The starting design was a 115-residue nanobody (VHH) that rested its three CDR loops on a largely helical face of an SRPBCC family protein from Actinomycetota.

Target sequence: MDIRVDVELPCAIDAVLPLINDLTQYPQWMGLVHAVVPEANNQAWQVELRGKIGPFARSKRLRMMQVETSEPHHVRFERQENDGRSHSVWVLDAQVTEVGSASTLNMTLHYGGRLFSNVVERALHDEIEASKQRLRELVAQ

Starting design: QLQLVESGGGLVQAGGSMRLSCAASRNIRYLQVGWHRQAPGKQRELVAKILYRSPTYADSVKGRFTISRDNTKNTVYLQMNSLKVEDTAVYYCAAYSYSSNKYYWGQGTQVTVSS

Co-folded model of the target and the binder:
């Protein structure tokens, strides 16, 4: 299942990159991301997801690692636990592109589980739209 | 091309307060800005940083130190309260650009906390 976060931002790319490339900054704008704590090596992060309904109604903790990408301003974080157990797949993939004086964010949150109900999907959509607006407000001021 | 100049350091009694300032030569609105410190014989360590409205503090200073910024003056502040002898260090202003992956450093200001 893929959750899309696609938004056009009326700002230079320099304003956007910190909020996308650094997982510890996501709680400022992405409502699904409640907390992010870096591990000492800065190659992995303890991420707490929290939402209002569905699989996110309770806190869900993920260990995320940054994996290499080939494109400029492209980041990819993948769930990689270190406990030897099988876990659901989570991928955050984001590309920031500058066009003129504006920037575009194209982000996909991939979850390897079942599709959500229509009620949960609508709630996630509303959370994503609110997150886009918070992002616009941060970079505008 | 970014210059950072610290001020406000000096001598203070334990339990006292002090405010550091860092003047930047240009707009720092979307840079991660903050303070690091280096005590004698120790490695430089993060004290506090801020990006937009999200501050981060080292555990050793939480509840005592407050980072803030005034983007209209291109200035970053560190308010230090309840100072301890262990806070004695050279304090460096720093800025990080995610687009260039580059740190910019000030020259440092000495803070000395006497018992």
């Amino acid at each position: 299942m893929d959750i899309r976060v696609d938004v056009e931002l009326p700002c230079a790319i320099d304003a956007v990159l910190p909020l996308i490339n650094d997982l510890t900054q996501y709680p400022q704008w992405m409502g699904l991301v409640h907390a992010v704590v870096p591990e000492a090596n800065n190659q992995a992060w303890q991420v707490e997801l929290r939402g209002k309904i569905g699989p996110f109604a309770r806190s869900k903790r993920l260990r995320m690692m940054q994996v290499e990408t080939s494109e400029p301003h492209h980041v990819r974080f993948e769930r990689q636990e270190n406990d030897g157990r099988s876990h659901s797949v989570w991928v955050l993939d984001a590309q920031v592109t500058e066009v003129g004086s504006a920037s575009t964010l194209n982000m996909t949150l991939h979850y390897g589980g079942r599709l959500f109900s229509n009620v949960v999907e609508r709630a996630l959509h509303d959370e994503i739209e609110a997150s886009k607006q918070r992002l616009r407000e941060l970079v505008a001021q | 091309q970014l210059q950072l100049v610290e001020s406000g350091g000096g001598l203070v009694q334990a339990g006292g307060s002090m405010r550091l300032s860092c003047a930047a030569s240009r707009n720092i609105r979307y840079l991660q800005v903050g303070w690091h410190r280096q005590a004698p014989g120790k490695q430089r360590e993060l004290v506090a940083k801020i990006l937009y409205r999200s501050p981060t503090y080292a555990d050793s200073v939480k509840g005592r130190f407050t980072i803030s910024r005034d983007n209209t003056k291109n200035t970053v502040y560190l308010q230090m309260n309840s100072l301890k002898v262990e806070d004695t260090a050279v304090y460096y202003c720093a800025a990080y650009s995610y687009s260039s992956n580059k740190y910019y450093w000030g020259q440092g200001t000495q803070v000395t906390v006497s018992s």

Every complex described here was modelled, so its binding outcome is a prediction and not a measurement. Residues are numbered sequentially along each chain, without an antibody numbering scheme.

In the binder's CDR1, Y30 lay against target D14 and A15, while R29 hydrogen-bonded to the target backbone at L138, V139 and Q141. In CDR2, L51 touched target P18 and Q25, and Y52 met target L19 and L138 while bonding to the backbone of A15. Target Q28 sat against binder S54 and bonded to the backbones of binder L51 and R53. In CDR3, Y98 covered target P18 and D22 with a hydrogen bond to the latter, and S99 bonded to target D14.

Trial 1 made the mutation Y98→M, which ranked about level with the start. Methionine gave up the hydrogen bond to target D22 but lay along L17, P18 and N21, and binder S97 gained a bond to target D14. The new contacts may have offset the lost bond. The starting design remained the template, the best design so far and the basis for the next trial.

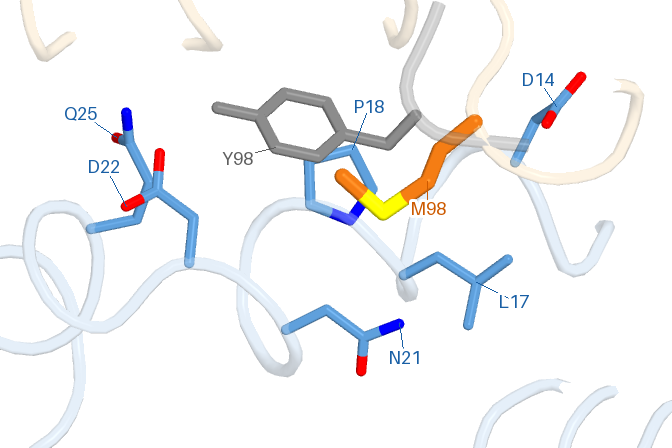
Y98→M near target L17, P18, N21 and D22, with the old side chain gray, the new one orange and target residues blue. Here and below, any dashes link polar atoms that lie close in one sampled model; the text goes by what most predictions agree on, which may be fewer bonds.

In trial 2, Y98→F weakened the modelled interaction. The ring still met target P18 and D22, but without a hydroxyl it could not hydrogen-bond to D22. Unlike methionine, it found no new partners in exchange, which probably explains the difference.

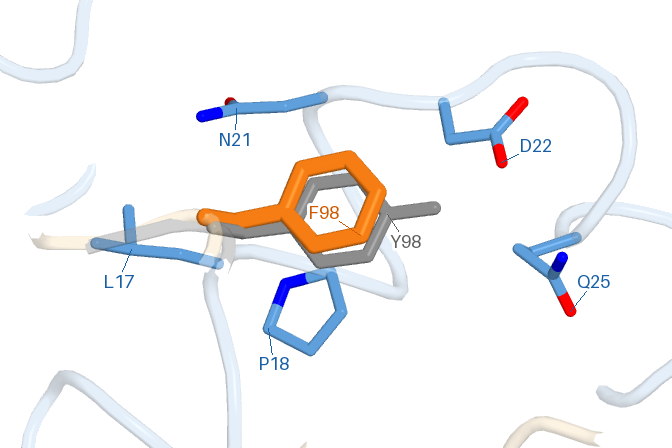
Y98→F beside target P18 and D22.

Trial 3 combined Y30→L + Y98→T and scored far below the template. Binder L30 kept target A15 but lost D14. The short T98 touched target L17 and bonded to D14 through its own backbone, leaving P18 and D22, and the bond from binder L51 to target Q28 also went. Losing the broad surfaces of the aromatic rings was a plausible cause, though the cost could not be divided between the mutations.

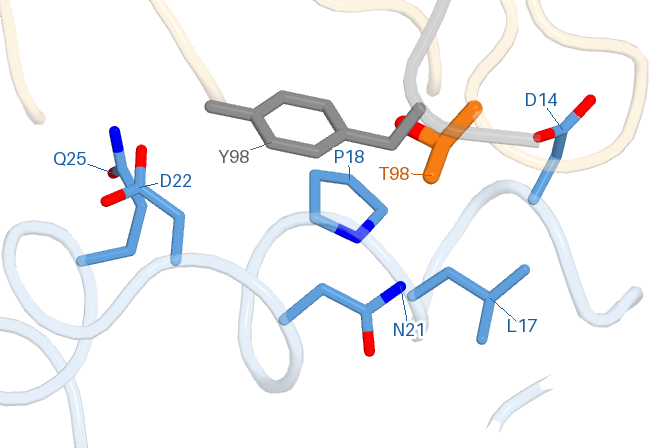
Y98→T with target D14, L17, P18 and D22.

With L51→V + Y98→F, trial 4 ranked higher. The smaller V51 kept target Q25 and released P18, which binder Y52 now touched, while F98 spread across target L17, P18, N21 and D22. Some contacts with target L138 and Q28 were lost. Since Y98→F alone had ranked lower, valine made the difference in this pairing, perhaps by letting the loops settle differently around the helix. The double mutant became the template.

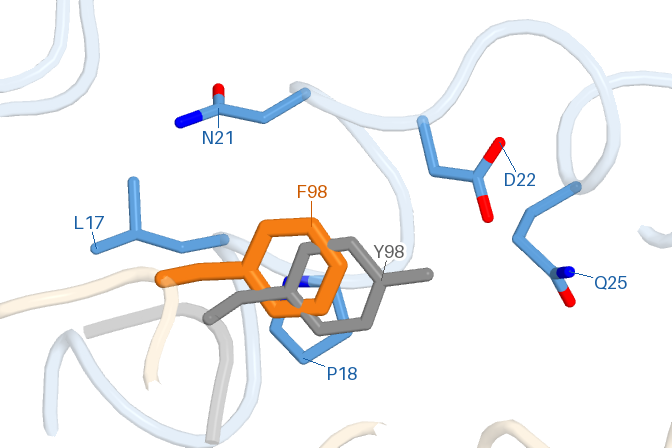
Y98→F among target L17, P18, N21 and D22.

Trial 5, K49→D + S54→Y, brought a large predicted loss. Binder position 49 had no steady target contact before or after. Y54 leaned on target Q28, which serine had only grazed, and the binder's backbone bonds to Q28 returned, while Y52 shifted from target P18 to L138. These contacts did not clearly explain the loss, and either the charge reversal or the added bulk could have been responsible.

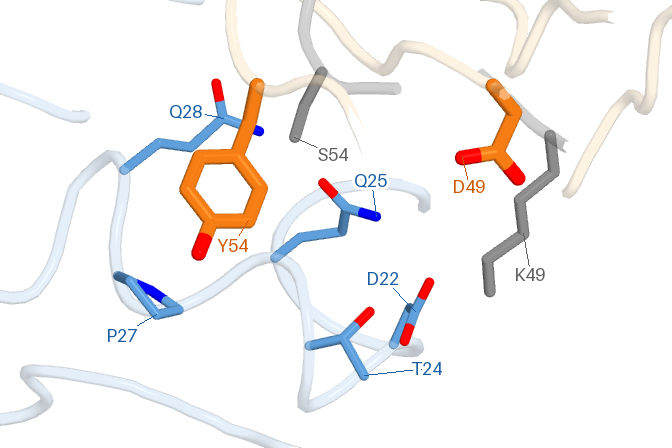
K49→D + S54→Y with target D22, Q25 and Q28.

Y52→A, in trial 6, left the design less likely to bind, by the model. Alanine lost the contacts with target P18 and L19 and the bond to the A15 backbone, and only brushed Q25. A new hydrogen bond from binder S54 to target Q25 apparently could not make up for uncovering that nonpolar patch.

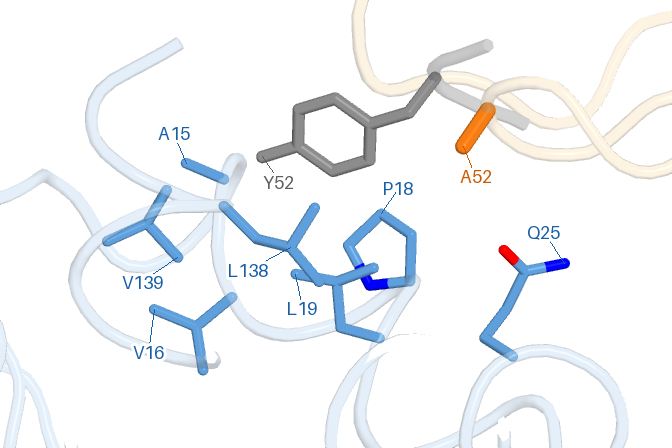
Y52→A with target A15, P18, L19 and Q25.

Trial 7 introduced F98→L and ranked far lower. Leucine held on to target L17 and P18 but no longer reached N21 or D22. Binder Y52 again traded target P18 for L138, and hydrogen bonds to target V139 and Q28 appeared. Being hydrophobic seemed insufficient at position 98, where the reach and flat face of the ring probably mattered too.

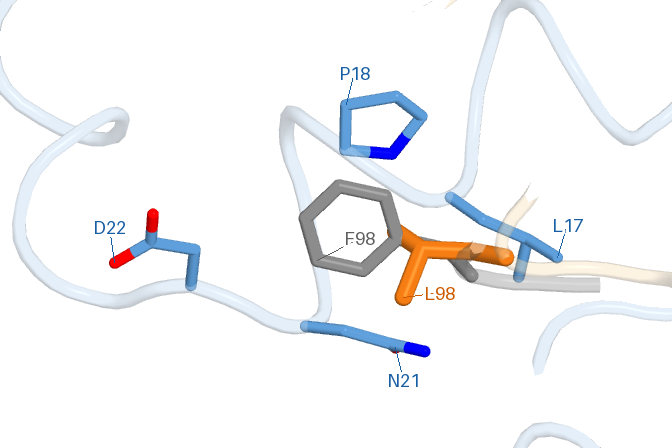
F98→L beside target L17, P18, N21 and D22.

In trial 8, R53→Y + F98→S made the modelled interaction much weaker. Binder position 53 exchanged a hydrogen bond to target Q141 for contact with L138 and a backbone bond to Q28. Of the ring's target partners, S98 retained only L17, and binder Y52 left target P18 once more. The shrunken contact at 98 echoed the previous trial, although the mutation at 53 may have contributed.

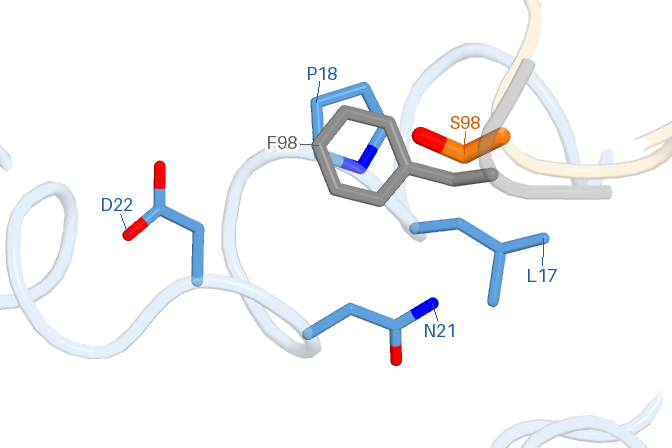
F98→S beside target L17, P18, N21 and D22.

Trial 9 made Y52→L and scored above the template. Leucine could not bond to the backbone of target A15, but it kept the contacts with P18 and L19. New hydrogen bonds ran from the backbone of binder V51 to target Q25 and from that of binder S99 to target H73. Taken with the alanine result, this suggested that position 52 needed nonpolar bulk more than a hydroxyl. L52 was carried forward with V51 and F98.

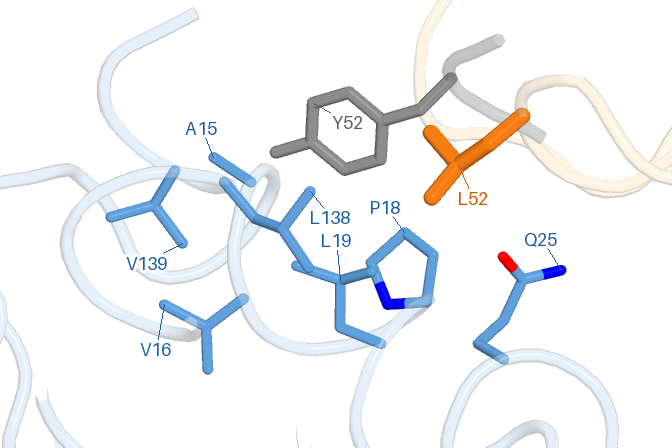
Y52→L with target A15, P18, L19 and Q25.

Trial 10 tested R29→Y, and the design ranked far lower. Arginine had hydrogen-bonded to the backbone of Q141, the target's last residue, whereas the variant could not be placed reliably on the target. A long, positive side chain may suit that chain end, but there were no trustworthy new contacts to check this against.

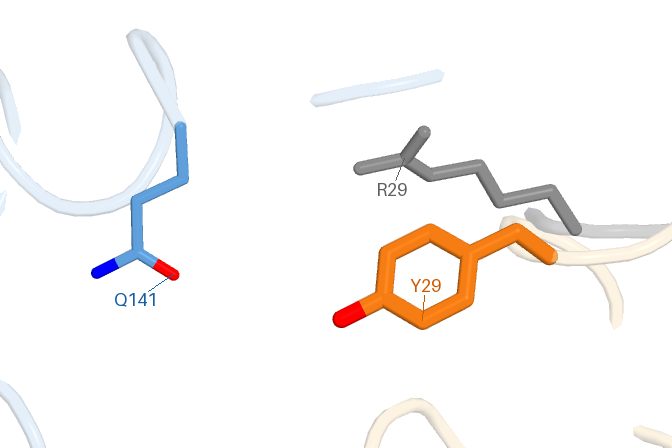
R29→Y near target Q141.

For L52→H in trial 11, the predicted loss was large. Histidine stayed against target L19 but lost P18, and the bond between binder S99 and target H73 disappeared. Its polar ring was probably a poor match for a patch that both leucine and the larger tyrosine had covered.

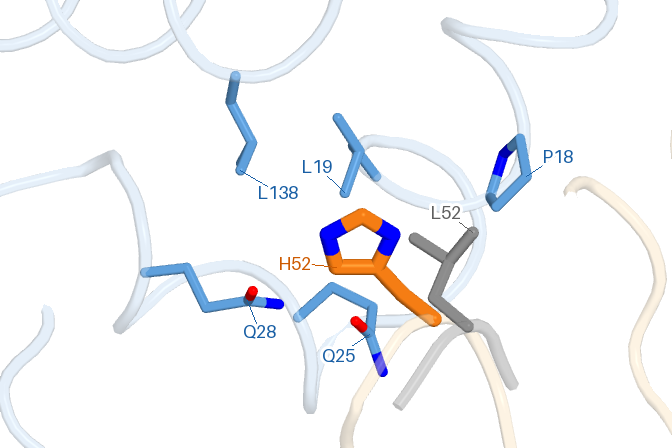
L52→H beside target P18 and L19.

Trial 12 paired F98→R + S99→T and was much less likely to bind, by the model. In the template, F98 lay on target L17, P18 and N21, and S99 bonded to target D14 and H73. The variant had no dependable binding arrangement. Putting a charge on the ring's largely nonpolar site was a possible cause, but neither mutation was tried alone.

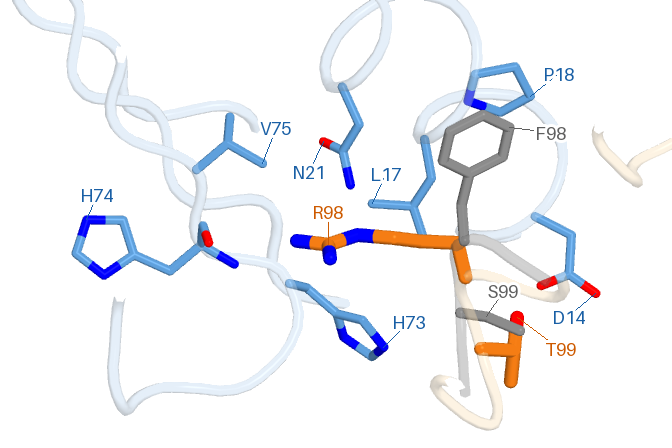
F98→R + S99→T laid onto the template's pose, with target D14, L17, P18, N21 and H73.

F98→T, in trial 13, scored far below the template. The ring that had covered target L17, P18 and N21 was gone, and the binder's placement was again too uncertain to read contacts from. As a single mutation, it supported the inference that a short polar side chain could not fill this site.

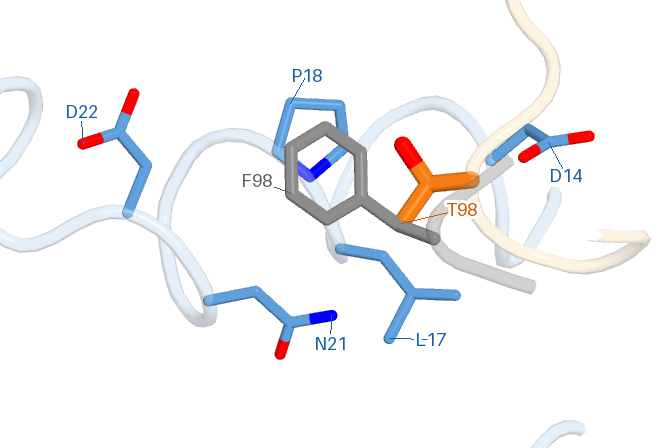
F98→T with target L17, P18 and N21.

In trial 14, S54→V + S99→R strengthened the modelled interaction. Valine rested against target Q25, which serine had hardly reached. Arginine replaced the hydrogen bonds to target D14 and H73 with salt bridges to D14 and E98, its long, positively charged side chain being well suited to a pair of acidic groups. Either change could have helped, and both entered the template.

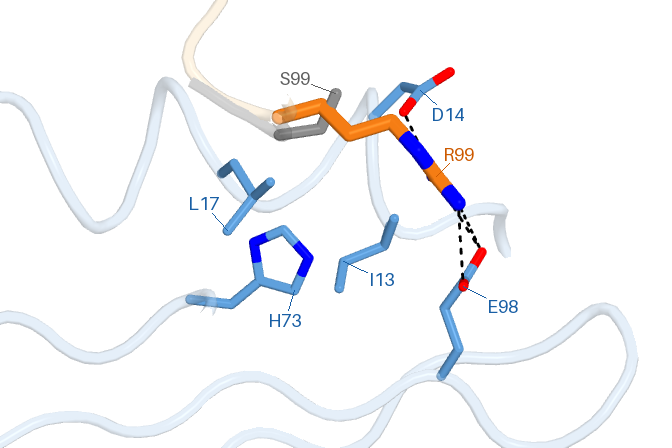
S99→R with target D14, H73 and E98.

Trial 15 made K49→Q, with essentially no change in rank. In this template, binder K49 hydrogen-bonded to target N42, while glutamine made only glancing contact there. That bond and the positive charge therefore seemed to contribute little. The template kept its lysine.

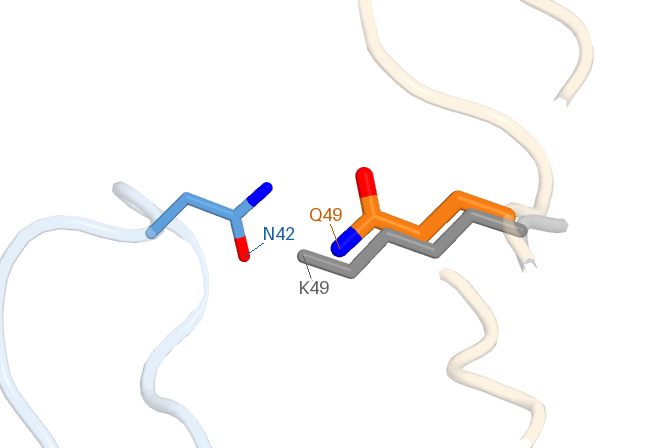
K49→Q near target N42.

Trial 16, Y30→R + V54→L, ranked lower. Binder R30 still touched target D14 and A15 but lost the contact that tyrosine had with P18. Binder L54 kept target Q25 and extended to T24. Reduced cover of P18 would fit several earlier losses, although the larger side chain at 54 could not be ruled out.

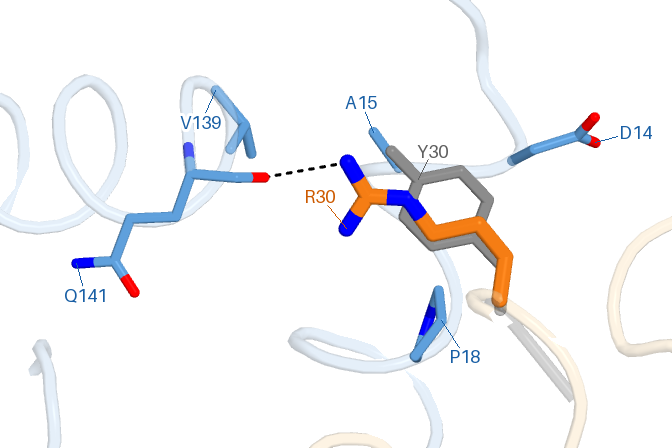
Y30→R beside target D14, A15 and P18.

The best design overall came from trial 14 and carried L51→V + Y52→L + S54→V + Y98→F + S99→R. It ranked far higher than the start, and its interface was predicted with confidence.

Final design: QLQLVESGGGLVQAGGSMRLSCAASRNIRYLQVGWHRQAPGKQRELVAKIVLRVPTYADSVKGRFTISRDNTKNTVYLQMNSLKVEDTAVYYCAAYSFRSNKYYWGQGTQVTVSS

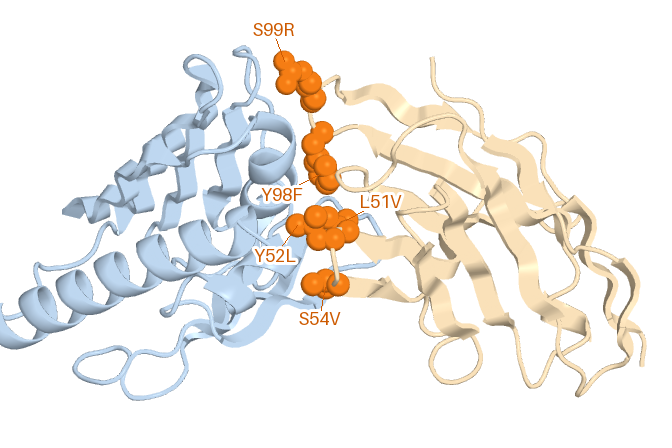
The whole final complex, with the target pale blue, the binder pale orange and the side chains that differ from the start as orange spheres.

Against this target, the predictions favored a binder that surrounded P18 and its helical neighbours with nonpolar surface. Binder Y30 covered target D14, A15 and P18, a leucine at 52 covered target P18 and L19, and a phenylalanine at 98 spanned target L17, P18 and N21. That phenylalanine was favored with a compact valine at 51, but not with the original leucine. Around this core, the predictions favored an arginine at 99 facing target D14 and E98 together with a valine at 54 against target Q25. They also favored keeping binder R29, although it had no steady contact in the final complex, while position 49 accepted lysine or glutamine.

The changes to avoid, by the model, were alanine or histidine at 52, leucine or threonine in place of F98, and tyrosine at 29. Serine or arginine at 98, replacement of Y30, and aspartate at 49 with tyrosine at 54 were disfavored too, but only as parts of double mutants. Extra hydrogen bonds at the rim, such as those to target Q28, did not rescue designs in which binder position 52 had lost its hold on target P18.